# Recognition of a STY4528 family replication protein by an antibody Fv

The target was a STY4528 family pathogenicity island replication protein from Enterobacteriaceae, possibly a single domain of it. Its binding site combined a helical surface, a neighbouring strand and flanking loops, with hydrophobic side chains set among arginines.

Target sequence: MKSDDRLLFLSNPQQSVPKRLLLARNLSPREKFTWQLLRLHACDDGSGVFPSYNELQGWLSDQPESEKASRSTVSNALMMLRITRWLSLCQRLRDEQSGRITGNLYALHDAPLTHADACRMDS

Starting heavy-chain and light-chain variable domains: VH: EVQLVESGGGLIQPGGSLRLSCAASGLTIDEHLMSWVRQAPGKGLEWVSVILQNGTTYYADSVKGRFTISRDNSKNTLYLQMNSLRAEDTAVYYCARFTIDESSWGQGTLVTVSS VL: DIQMTQSPSSLSASVGDRVTITCQASQDILFFLNWYQQKPGKAPKLLIYDADDLQTGVPSRFSGSGSGTDFTFTISSLQPEDIATYYCQQFSPSGMTFGQGTRLEIK

Modelled complex:
Amino acid sequence: MKSDDRLLFLSNPQQSVPKRLLLARNLSPREKFTWQLLRLHACDDGSGVFPSYNELQGWLSDQPESEKASRSTVSNALMMLRITRWLSLCQRLRDEQSGRITGNLYALHDAPLTHADACRMDS
Amino acid sequence: EVQLVESGGGLIQPGGSLRLSCAASGLTIDEHLMSWVRQAPGKGLEWVSVILQNGTTYYADSVKGRFTISRDNSKNTLYLQMNSLRAEDTAVYYCARFTIDESSWGQGTLVTVSS
Amino acid sequence: DIQMTQSPSSLSASVGDRVTITCQASQDILFFLNWYQQKPGKAPKLLIYDADDLQTGVPSRFSGSGSGTDFTFTISSLQPEDIATYYCQQFSPSGMTFGQGTRLEIK
Repeated sequence: MKSDDRLLFLSNPQQSVPKRLLLARNLSPREKFTWQLLRLHACDDGSGVFPSYNELQGWLSDQPESEKASRSTVSNALMMLRITRWLSLCQRLRDEQSGRITGNLYALHDAPLTHADACRMDS
Repeated sequence: EVQLVESGGGLIQPGGSLRLSCAASGLTIDEHLMSWVRQAPGKGLEWVSVILQNGTTYYADSVKGRFTISRDNSKNTLYLQMNSLRAEDTAVYYCARFTIDESSWGQGTLVTVSS
Repeated sequence: DIQMTQSPSSLSASVGDRVTITCQASQDILFFLNWYQQKPGKAPKLLIYDADDLQTGVPSRFSGSGSGTDFTFTISSLQPEDIATYYCQQFSPSGMTFGQGTRLEIK
């Protein structure tokens, strides 16, 4: 993850957890909780700040007061959300003057979407 | 440090069966996306199979119905059961672990299918 | 299965040259595209993930770009140690398909 990554959630504006996520058999409880941590930070205008690995390592720990989860634990949870299409990398963010990539825009979904639909902002 | 060590390769006749093993250390195998990738002599990389953290498996069309990926979590070992082997299955078989931003590969084990 | 078409199949260039390799997916894969380097007798090495993110320890002369179906891999100033075969790979659990490979030689 880049330090300027952004997180978008365009679906239901209420902070309820999707029933389909909770009952999904292709995700572990940790992966479902990771989705919820991302939802907490996501905004419908794309201004949400994607949590850092360090923050996610703290929140995903089995012993949060004395240990952090490994970087691999965080990476694996994010990978599973991406390959099950609950989370999509949609866009590289660029500085208008330099054209340099400054971060990424991710979309968090309330249901798995196809790659063709995952990043449609006008739908 | 992650290490993946393949074994079980060898010479086999067409129609035969062979089981490859991949012993892992430095990682817990059921927490990762584990895959087999093969490379025929002088040819490119060809993905063979994957097992996800949740146990779901996928196969390349060329091996579907003949090969089975599995794992034994108590031995921290990945397996590839290869049945009905053909000459075109001749390759070096790699065990690999993938994450979003990393890949770990073994050194490969050679399978030769020849009369 | 998603097909990955990589071009060119082989390439010869001088030290210091800019080298470009392309990869086209048969359907939209967003940014799920990796680039690998493989030297003779060695396992592949991941250079670039998510189309343009450099793996730790990979020199900055390597870069990638693209999204959707069209992707590009670039070496800005070719070095002697870059002799290898390069592969793109779409990264999806249902099909981790590789391109055919590009053999890179230095004059």

Residues are numbered sequentially along each chain, not by an antibody convention. Nothing was measured in the laboratory, and every structure and effect described here was computed.

In the starting model, the heavy chain lay against target R71, N76, M79 and M80 and reached the loop at N26. The light chain covered target R82, the L89–R92 strand and H115. Each mutant was built on, and compared with, the best design so far, called the parent sequence.

## The helical surface around target N76 and R82

For the heavy-chain I100→V/light-chain F32→Y mutant, predicted affinity fell relative to the parent sequence. Heavy-chain I100, in CDR-H3, had rested against target L78 and M79. The shorter valine kept M79, gave up L78, met R82 and made a backbone hydrogen bond to S75. In CDR-L1, the tyrosine kept the phenylalanine's contact with target R82 but exchanged H115 for L89, bonding to its backbone. The new hydrogen bonds apparently did not repay the lost contacts, though neither change could be blamed alone. Both were dropped.

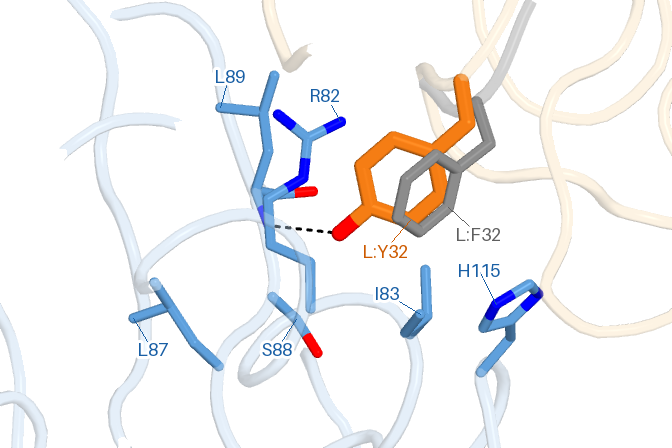
Light-chain F32→Y near target R82, L89 and H115, with the old side chain gray, the new one orange and target residues blue. Throughout, dashed lines are the polar contacts of just the one model drawn; the text goes by what most predictions agree on, which may be fewer bonds.

When light-chain F32→D was made alone, predicted binding stayed about where it was. The ring's contacts with target R82 and H115 gave way to a salt bridge with R82, and light-chain P93 came against target R85. Charge pairing seemed a fair trade for aromatic contact, and the parent sequence was retained.

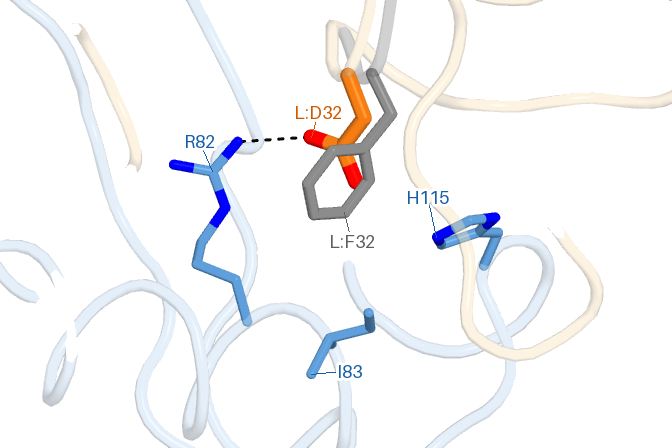
Light-chain F32→D beside target R82, I83 and H115.

The heavy-chain E31→D/H32→Y mutant's computed affinity rose above that of the parent sequence. In CDR-H1, D31 preserved the backbone hydrogen bond that E31 had made to target N76. Y32 replaced the histidine's hydrogen bond to N76 with a ring lying against both S72 and N76. Heavy-chain L33 and T99 gained hydrogen bonds to target N76 and S75, respectively, suggesting a better-seated loop. The changes were not separated, and both were carried forward.

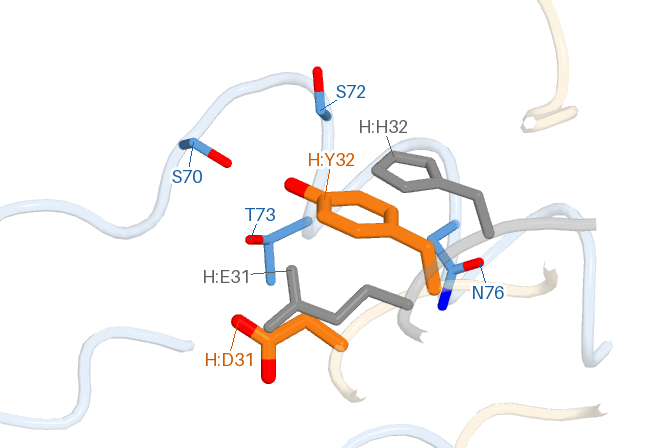
Heavy-chain E31→D/H32→Y beside target S72, T73 and N76.

With heavy-chain F98→Y, the model appeared to bind much less tightly. This CDR-H3 phenylalanine had only grazed target N76 and M79, and the tyrosine made no lasting contact. The backbone bond from heavy-chain L33 to target N76 also disappeared. So little direct contact could not explain the penalty, but the added hydroxyl may have disturbed the loops' seating. F98 was kept.

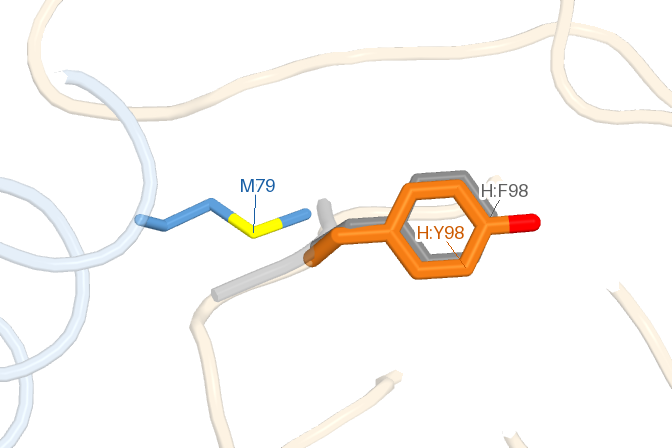
Heavy-chain F98→Y near target M79.

## Between the target N26 loop and the helical surface

The pairing of heavy-chain L52→Y/light-chain F32→D improved predicted affinity. In CDR-H2, L52 had touched target M80, whereas the longer tyrosine spanned M80 and N26. Heavy-chain N54 and T56 also settled against target N26. Light-chain D32 surrendered the ring's contacts with target M79 and I83, but formed a salt bridge with R82 and a hydrogen bond to H115. The aspartate's earlier neutrality pointed toward the tyrosine, but that test had used a different parent sequence, so the credit remained uncertain. Both changes were adopted.

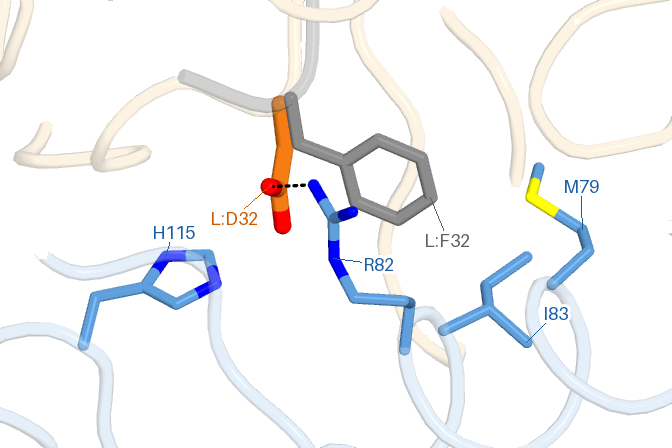
Light-chain F32→D among target M79, R82, I83 and H115.

Heavy-chain Y32→N greatly weakened predicted binding. The asparagine hydrogen-bonded to target N76, as the original histidine had, but the ring's coverage of S72 and N76 was gone. Heavy-chain L33 lost its bond to target N76, and heavy-chain Y52 left target N26. A broad aromatic face evidently suited this spot better than a small polar group, and Y32 stayed.

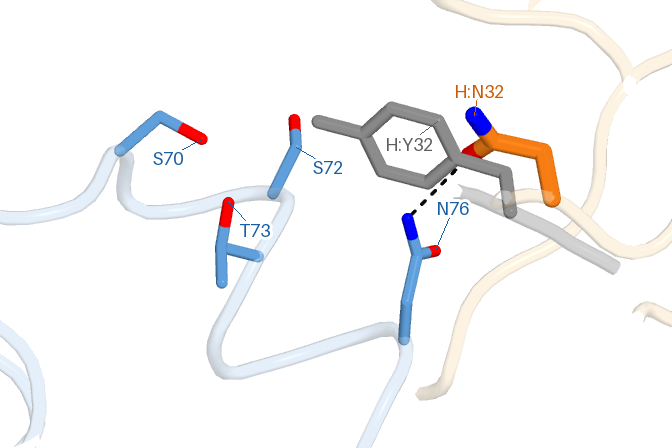
Heavy-chain Y32→N beside target S72, T73 and N76.

For the heavy-chain T56→A mutant, computed affinity was roughly level with the parent sequence. The alanine still touched target N26 but could not make the threonine's hydrogen bond to the R25 backbone. That CDR-H2 bond seemed to be worth little, perhaps because water could replace it. The change was not adopted.

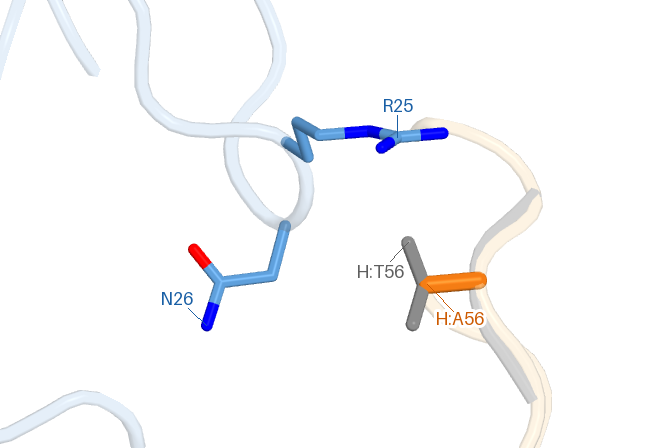
Heavy-chain T56→A next to target R25 and N26.

When heavy-chain Y52→R was introduced, predicted binding went down. The tyrosine had lain against target N26 and M80, while the arginine merely brushed these residues, I83 and T84. New CDR-H3 contacts with target S75 did not compensate. A flexible, charged side chain was probably a poor match for this partly hydrophobic patch, and Y52 remained.

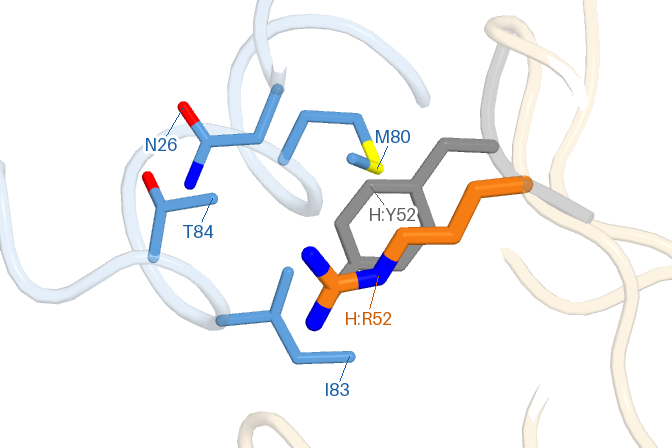
Heavy-chain Y52→R near target N26, M80, I83 and T84.

## The target strand and the R85 edge

The light-chain F31→V mutant's predicted affinity sank far below that of the parent sequence. This CDR-L1 phenylalanine had extended along target L89, C90, Q91 and R92, whereas the valine reached only L89. Hydrophobic character alone seemed insufficient without the ring's reach along the strand. F31 was retained.

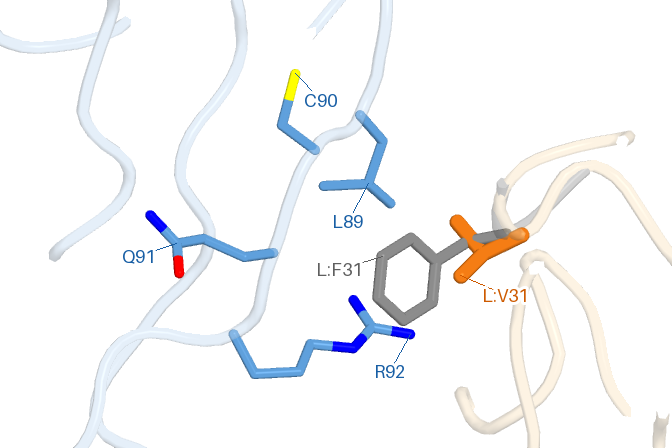
Light-chain F31→V along target L89, C90, Q91 and R92.

With light-chain I29→Y, the model appeared to bind about as tightly as before. The isoleucine had touched target H115, and the tyrosine met R85 instead. Light-chain F91 gained contacts with target I83 and R85, while heavy-chain N54 and T56 withdrew from target N26. Gains and losses may have cancelled, and the parent sequence stood.

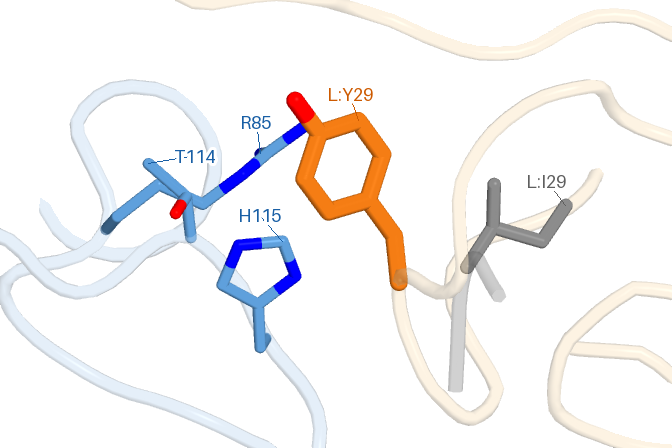
Light-chain I29→Y near target R85, T114 and H115.

## The CDR loops from target R71 to C119

The heavy-chain Y32→P/L33→G changes sharply reduced computed affinity. Y32 had covered target S72 and N76, and L33 had touched M80 and bonded through its backbone to N76. The proline only skimmed N76, and the glycine held no stable contact. Besides removing bulk, these residues could have reshaped CDR-H1, since proline constrains a backbone and glycine loosens it. Their separate effects were unknown, and neither was kept.

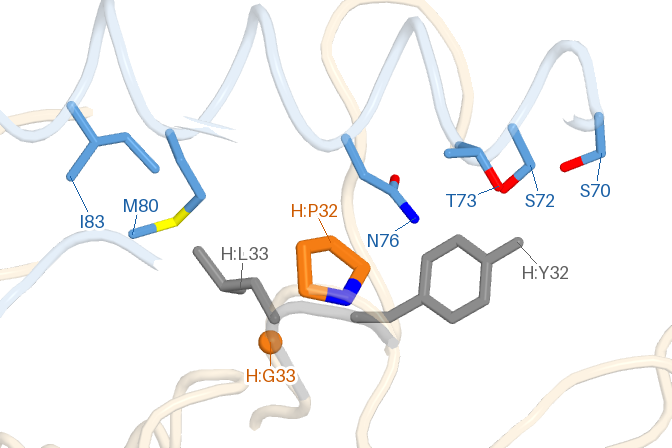
Heavy-chain Y32→P/L33→G near target S72, N76, M80 and I83.

Light-chain L30→F/S92→A weakened predicted binding. The phenylalanine met target H115 and C119 just as the leucine had, and position 92 in CDR-L3 stayed at the fringe of target I83. These local contacts did not explain the decline. Farther away, heavy-chain L33 and Y52 lost their holds on target N76 and N26, respectively, hinting that the whole Fv had shifted. Both changes were discarded.

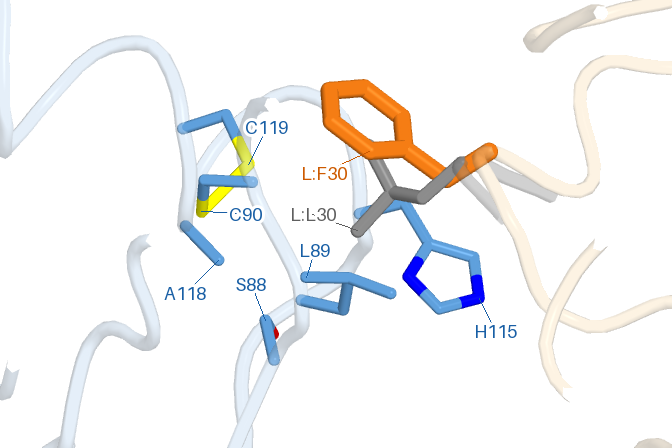
Light-chain L30→F near target L89, H115 and C119.

For the heavy-chain R97→K/D101→S mutant, predicted affinity fell steeply. R97 had scarcely reached target S72, and the lysine formed a hydrogen bond to it. The serine still bonded to target S75 but could not replace the salt bridge between D101 and target R71. Losing that charge pair was a plausible cause, although the lysine might also have altered the shape of CDR-H3. The parent sequence was kept.

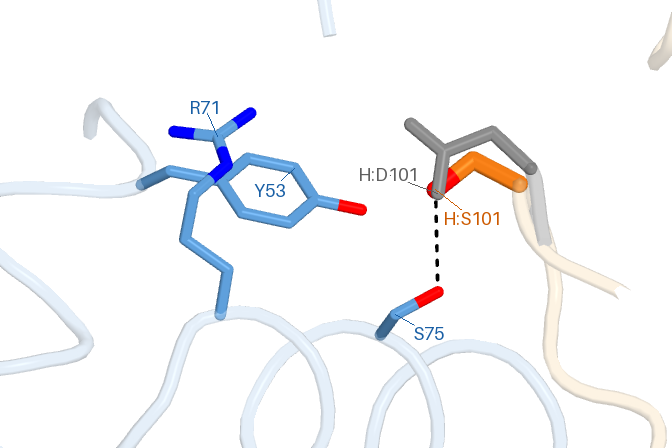
Heavy-chain D101→S near target Y53, R71 and S75.

When light-chain L30→Y was made, computed binding declined. The tyrosine kept target H115 and added a hydrogen bond to the A116 backbone, but lost the leucine's contact with C119. The heavy chain again slipped at target N76 and N26. Together with the phenylalanine mutant, this suggested that an aromatic ring was too bulky here, and L30 stayed.

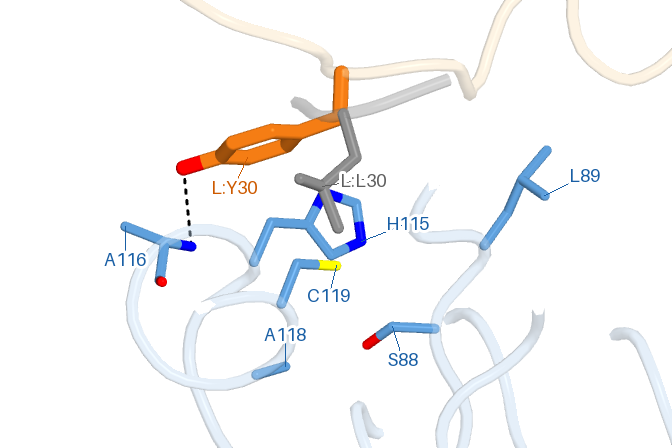
Light-chain L30→Y near target H115, A116 and C119.

The light-chain S92→R mutant's modelled affinity dropped below that of the parent sequence. The serine had made only glancing contact with target I83, while the arginine brought a positive charge close to target R85. Repulsion was a likely reason for this mutant's decline, and the change was rejected.

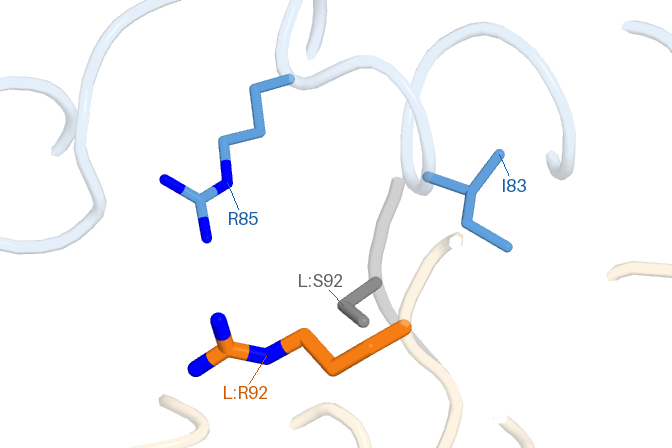
Light-chain S92→R beside target I83 and R85.

## CDR-H2 and the target R25–S28 loop

With heavy-chain N54→S, the model appeared to bind more tightly. The asparagine had bonded to the target R25 backbone and touched N26, L27 and S28, whereas the serine kept only N26 and L27. Across the interface, light-chain D32 gained a salt bridge to target R85. The smaller residue may have let the Fv settle more favorably, since the local contacts alone did not explain the gain. The change was adopted.

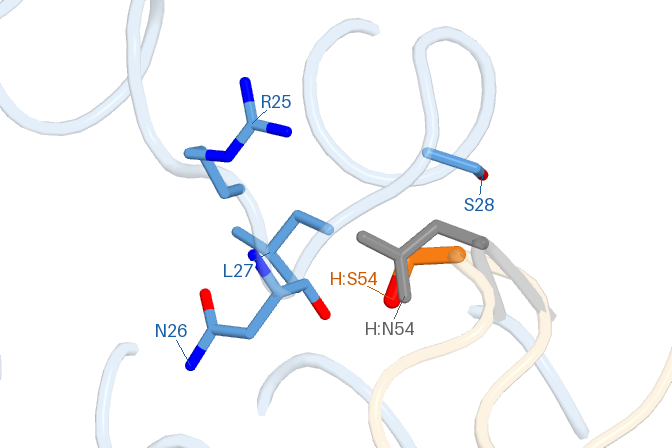
Heavy-chain N54→S against target R25, N26, L27 and S28.

## The interface as a whole

The best design carried heavy-chain E31→D/H32→Y/L52→Y/N54→S and light-chain F32→D. It was predicted to bind far better than the starting Fv, and its interface was modelled with confidence.

Final sequence: VH: EVQLVESGGGLIQPGGSLRLSCAASGLTIDDYLMSWVRQAPGKGLEWVSVIYQSGTTYYADSVKGRFTISRDNSKNTLYLQMNSLRAEDTAVYYCARFTIDESSWGQGTLVTVSS VL: DIQMTQSPSSLSASVGDRVTITCQASQDILFDLNWYQQKPGKAPKLLIYDADDLQTGVPSRFSGSGSGTDFTFTISSLQPEDIATYYCQQFSPSGMTFGQGTRLEIK

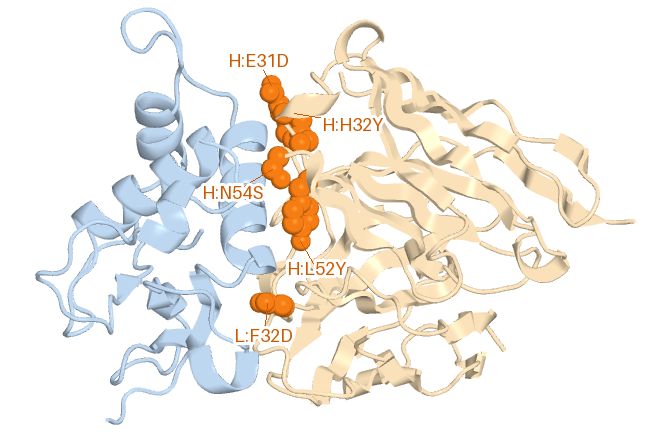
The final complex, with the target pale blue, the binder pale orange and side chains that differ from the start as orange spheres.

The predictions favored aromatic rings at heavy-chain Y32 over target S72 and N76, at heavy-chain Y52 between target N26 and M80, and at light-chain F31 along the target strand. They preferred phenylalanine to tyrosine at heavy-chain 98, leucine at light-chain 30 and a small serine at heavy-chain 54. Heavy-chain L33 and I100 covered the target's hydrophobic helical surface, though neither was varied alone.

Acidic residues complemented the target's positive charges. Heavy-chain D101 paired with target R71, and light-chain D32, itself no clear gain over phenylalanine, paired with target R82 and R85. The untested light-chain D50, D52 and D53 engaged target R82, R92 and K2 between them.

The models argued against shrinking the contacting rings at heavy-chain 32 and light-chain 31, adding bulk at light-chain 30, or placing arginine at heavy-chain 52 or light-chain 92. Above all, they favored preserving close shape complementarity, which a new hydrogen bond did not reliably replace.